Interviewer: The target is a DUF357 domain-containing protein.

Target sequence: MRNGSDLKREAEKEIERMEGVFGSIEGEEGEVLRLARSYFEDSKYFFEKEDYLKSFEAAVISWAYVDALLHFGKARIPKELLKYFTVER

Starting minibinder: HRHMRKFLKILKSVAKTLRKHADLSKKAKRLFDQLREAAENGDVERVRDLMQELIKVLKEDGAHGPAKFIEALYIKFEIVVAKEKAMQ

A model of the two together, with the target as the first chain:
């Protein structure tokens, strides 16, 4: 279905963004960062199973936890990735 | 207000995607539409009210994936609100 293809693309976009984030994120491993990583892994798992809605949801949940960490100064990411987050000045 | 403006832009985009693709009740679909409109209009207090109501309705509907999604965004929303209040 066309809707399924659109959702696959949306999930793919979120995963690509978060792959870049987790490839460069710096911070002490704590409960929230570990949780954010776990949701990202869930997103990739659901993507492989072609459950693109759950993939999309998990990726966005992961994003939300990373954004919170950035706000509290518990993690850092390269400046060029900040455009995807609310913490940017 | 720049942090909230950016959050609302992101909220609009991801909520539209979920609204389009999730299996939602008629009431939940209506709330998602209202949430998108409130975000577009920058109506922060209405966004808060709609997110809270949407979480409630999604849980009542048994739509736990979408409910968890909105809950995560709501937590983020309140962080942004608190940050903007501290900057006043």

All structures and effects here are computed, not measured by experiment.

Binder Leu73, in helix 4, rests against target Trp63. Should Leu73→Ile go into affinity maturation?

Designer: No; it is predicted to undermine binding. Isoleucine still meets Trp63, but binder Lys76 loses touch with target Ala68. Branching nearer the backbone may fit this spot less well.

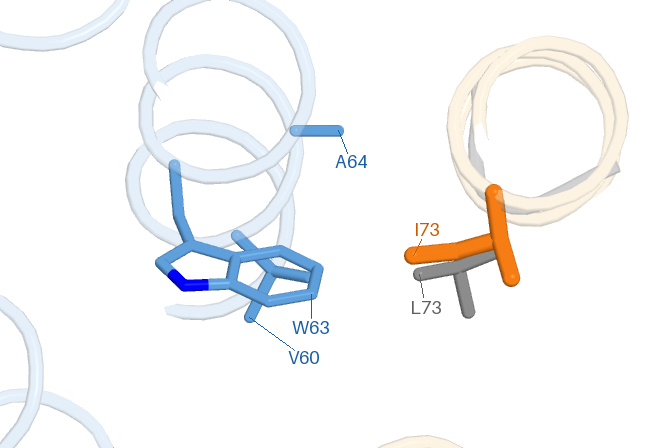
Leu73→Ile, with the old side chain gray, the new one orange, and target Val60, Trp63 and Ala64 blue. The close-ups each come from a single predicted structure, whose polar contacts are dashed; only those that persist from model to model count as bonds in the text.

Interviewer: Binder Ile10, in helix 1, also touches target Trp63. Following Ile10→Lys, how does the binder compare with the parent sequence?

Designer: It is predicted to bind better and becomes the new parent. Lysine keeps the Trp63 contact and adds a salt bridge to target Glu14. That pairing probably outweighs the like charge of nearby target Arg17 and some contacts lost by binder His3 and Lys6.

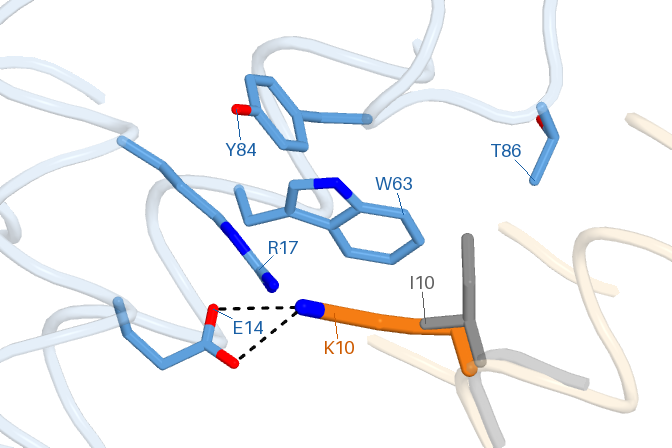
Ile10→Lys with target Glu14, Arg17 and Trp63.

Interviewer: What's the likely effect of Lys10→Phe, replacing that partner of target Glu14 and Trp63?

Designer: A large predicted loss in binding. The ring lies against target Val60 and Trp63, but the salt bridge is gone. Extra nonpolar contact apparently cannot make up for it.

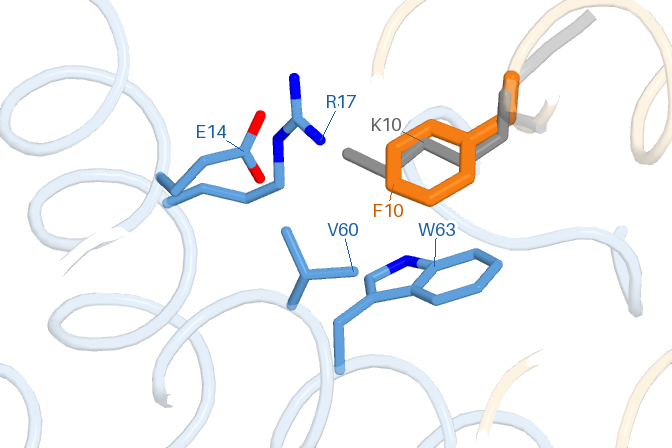
Lys10→Phe with target Glu14, Val60 and Trp63.

Interviewer: Binder Val80, in helix 4, only grazes target His71 and Thr86. Should Val80→Arg go forward?

Designer: No; predicted binding drops sharply. Arginine hydrogen-bonds to His71 and the Thr86 backbone, while binder Lys76 loses contact with target Ala68. Accommodating a long, charged side chain may cost more than those bonds return.

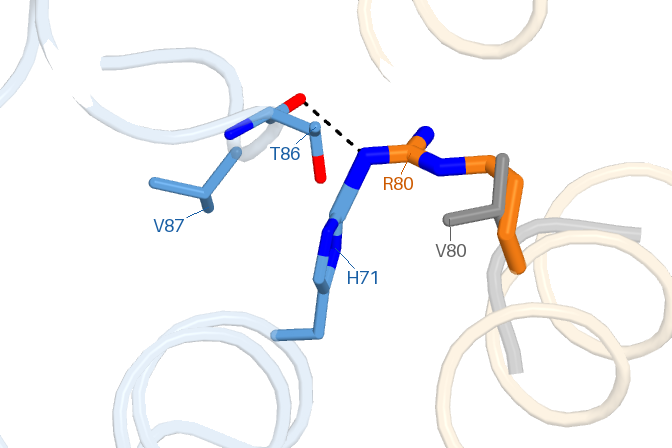
Val80→Arg with target His71, Thr86 and Val87.

Interviewer: Binder Arg2, in helix 1, forms a salt bridge with target Glu88. How does Arg2→Lys compare with the parent sequence?

Designer: It is expected to bind comparably, and arginine stays. Lysine finds no lasting partner, which suggests that this bridge near the chain's end contributes little.

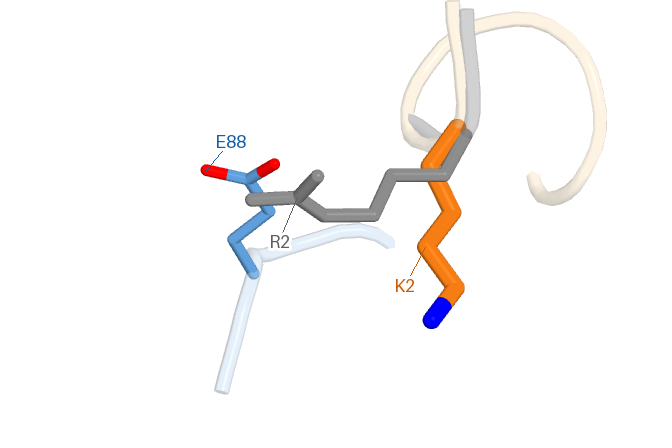
Arg2→Lys with target Glu88.

Interviewer: Binder Ala22 sits in a loop against target Leu53. What's the likely effect of Ala22→Leu?

Designer: A large loss in modelled binding. Leucine still touches Leu53, but other contacts rearrange: binder Leu18 moves from target Glu57 to Phe56, and binder Phe69 and Ala72 lose target Phe56 and Ile61, respectively. The added bulk may shift how both helices sit.

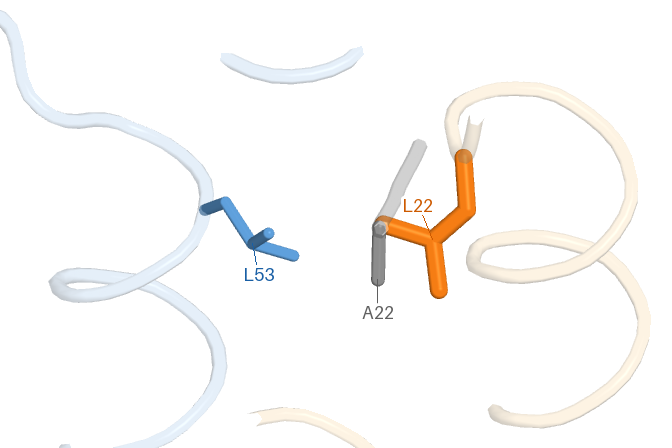
Ala22→Leu with target Leu53.

Interviewer: Should Ala22→Met, at that same contact with target Leu53, go forward?

Designer: No; it too is predicted to undermine binding severely. Methionine keeps the Leu53 contact, yet the same contacts disappear elsewhere. Even a flexible side chain seems too large here, so alanine stays.

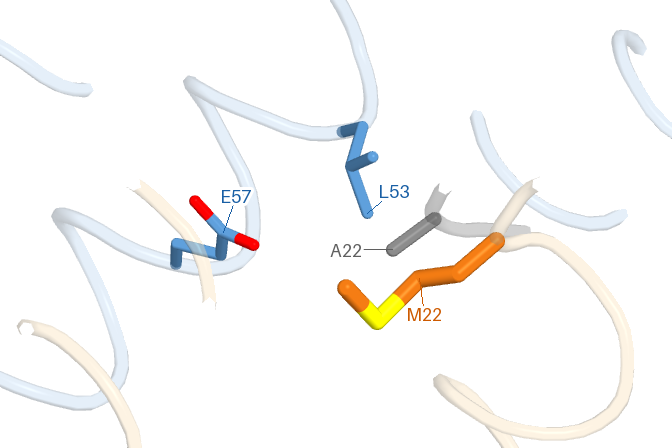
Ala22→Met with target Leu53 and Glu57.

Interviewer: Binder Phe69, in helix 4, lies against target Phe56, Glu57 and Val60. Following Phe69→Val, how does the binder compare?

Designer: It is predicted to bind better, so valine joins the parent sequence. It touches target Glu57, Val60 and Ile61, while binder Leu18 moves from target Glu57 to Phe56, and binder Phe7 loses target Thr86. A compact nonpolar residue may let the helices settle together more comfortably.

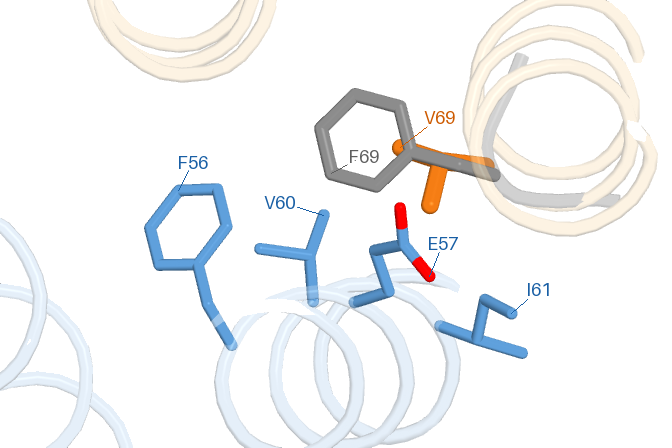
Phe69→Val with target Phe56, Glu57, Val60 and Ile61.

Interviewer: Binder His3, in helix 1, touches target His71, Val87 and Glu88 and hydrogen-bonds to the target's Thr86 backbone. What's the likely effect of His3→Met?

Designer: A predicted gain in binding, and the substitution is kept. Methionine retains only the Glu88 contact, so the contacts don't explain the improvement.

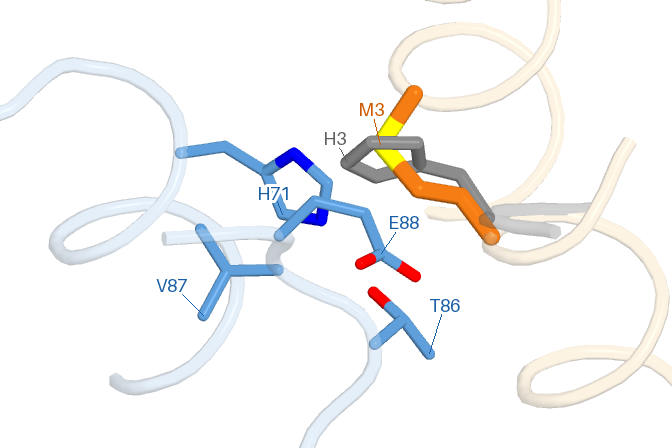
His3→Met with target His71, Thr86, Val87 and Glu88.

Interviewer: Binder Val81, in helix 4, has no consistent contact with the target. Should Val81→Ala go forward?

Designer: It's optional; predicted binding seems unaffected, and the parent sequence keeps valine. Alanine doesn't engage the target either, which probably explains the tolerance.

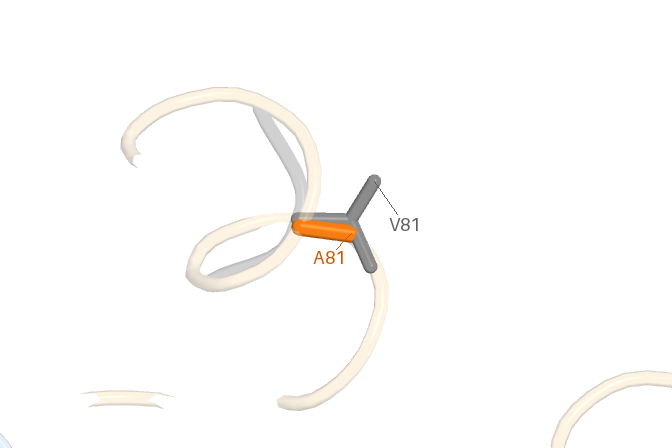
Val81→Ala, with no target residue near enough to show.

Interviewer: This round returns to binder Val80, which brushes target His71 and Thr86. How does Val80→Thr compare with the parent sequence?

Designer: Computed binding is comparable, so valine stays. Threonine makes no stable contact, and a few contacts shift elsewhere. Unlike arginine, it is about valine's size and uncharged, which may be why it is tolerated.

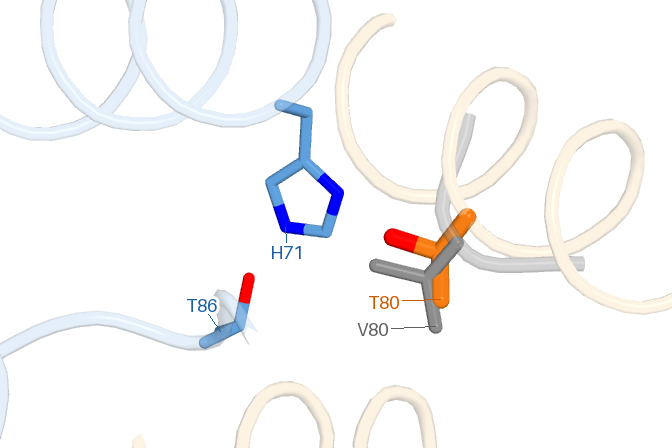
Val80→Thr with target His71 and Thr86.

Interviewer: Binder Lys10 pairs with target Glu14 and leans on target Trp63. What's the likely effect of Lys10→Leu?

Designer: A steep fall in predicted binding. Leucine preserves only the Trp63 contact. Isoleucine, phenylalanine and leucine all reach that ring and all trail lysine, pointing to the salt bridge as the likely difference.

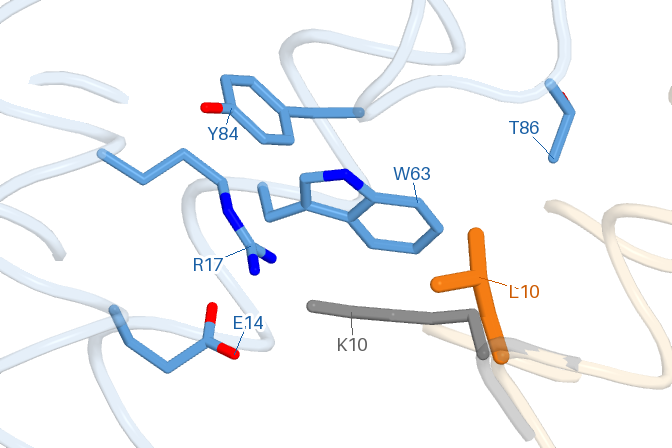
Lys10→Leu with target Glu14, Arg17 and Trp63.

Interviewer: Binder Val14, in helix 1, nestles against target Phe56 and Val60. Should Val14→Tyr go forward?

Designer: No; it is expected to weaken binding. Tyrosine keeps both contacts, reaches target Trp63 and hydrogen-bonds to target Glu14, but binder Lys10 loses its salt bridge. The new bond seems to displace a more valuable one.

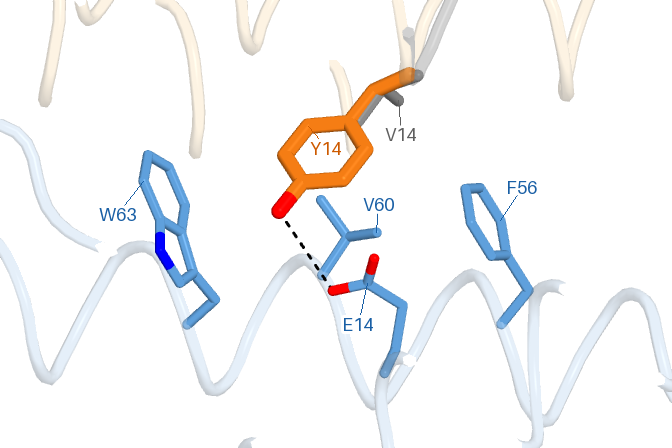
Val14→Tyr with target Glu14, Phe56, Val60 and Trp63.

Interviewer: Binder Lys83, in helix 4, touches target His71 and hydrogen-bonds to its backbone. Following Lys83→Glu, how does the binder compare?

Designer: It is predicted to bind about as well, and lysine stays. Glutamate also touches and hydrogen-bonds to His71. Elsewhere, binder Lys6 pairs with target Glu88, and binder Lys68 meets target Tyr39. The sign of the charge at position 83 appears to matter little.

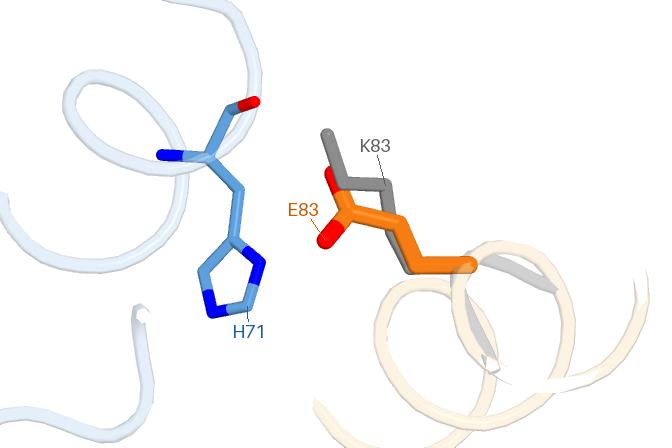
Lys83→Glu with target His71.

Interviewer: Binder Val69 contacts target Glu57, Val60 and Ile61. What's the likely effect of Val69→Glu?

Designer: A large loss in computed binding. Glutamate lies against target Phe56, Glu57 and Val60. It is probably repelled by Glu57 and poorly hydrated among those nonpolar neighbors.

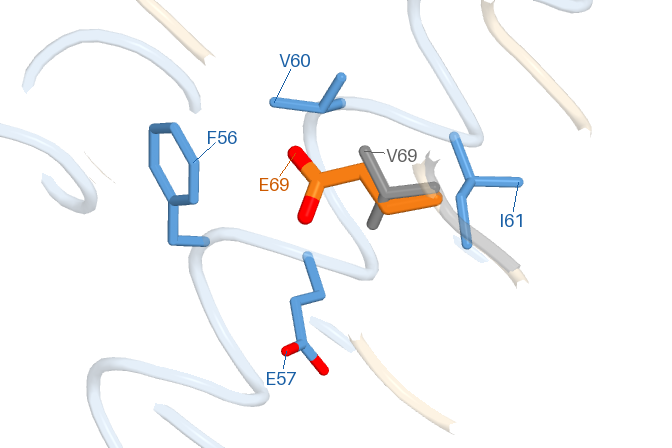
Val69→Glu with target Phe56, Glu57, Val60 and Ile61.

Interviewer: Binder Lys76, in helix 4, touches target Ala64, Asp67 and Ala68, forming a salt bridge with Asp67. Should Lys76→Val go forward?

Designer: Yes; it is predicted to boost binding and is kept. Valine touches Ala64 and Asp67 without the bridge, while binder Leu73 gains target Val60 and binder Ile79 gains target Ala68. Closer nonpolar packing along helix 4 may more than repay the lost charge pair.

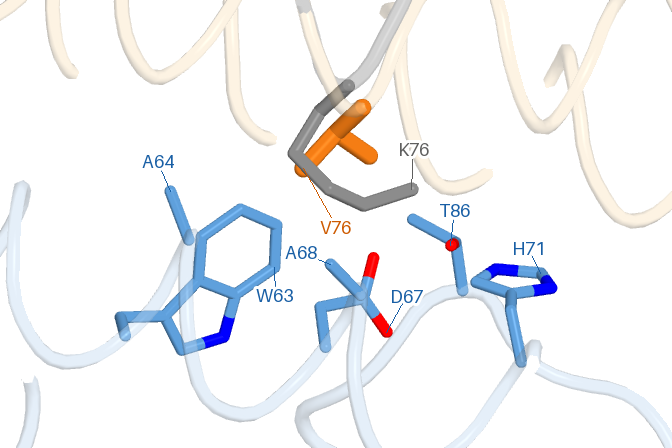
Lys76→Val with target Ala64, Asp67 and Ala68.

Interviewer: Which design is best overall?

Designer: The one carrying Ile10→Lys + Phe69→Val + His3→Met + Lys76→Val. It is predicted to bind far better than the start, and its interface is modelled with confidence.

Final sequence: HRMMRKFLKKLKSVAKTLRKHADLSKKAKRLFDQLREAAENGDVERVRDLMQELIKVLKEDGAHGPAKVIEALYIVFEIVVAKEKAMQ

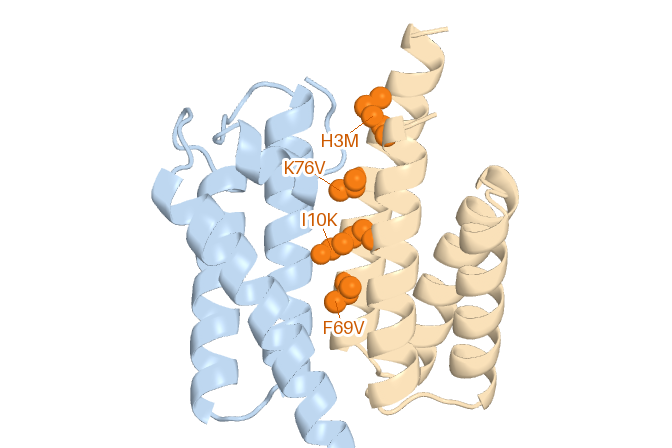
The final complex, with the target pale blue, the binder pale orange and the substituted side chains as orange spheres.

Interviewer: What does this target want from a binder?

Designer: The predictions favor two helices covering the target's nonpolar surface around Phe56, Val60, Ile61, Trp63 and Ala64. Binder Val14 and Leu18 contribute from helix 1, and Val69, Ala72, Leu73 and Val76 from helix 4, with Ile79 extending to target Ala68, His71 and Phe72. Compact valines are preferred at binder positions 69 and 76, leucine over isoleucine at 73, and methionine over histidine at 3.

They also favor lysine at binder position 10, where it can both lie against target Trp63 and pair with target Glu14. Binder positions 2, 81 and 83 tolerate the substitutions tried.

On the binder, the predictions argue against nonpolar replacements at 10, tyrosine at 14, bulk at 22, negative charge at 69 and arginine at 80. A new contact seems worthwhile only when it outweighs what it disturbs nearby.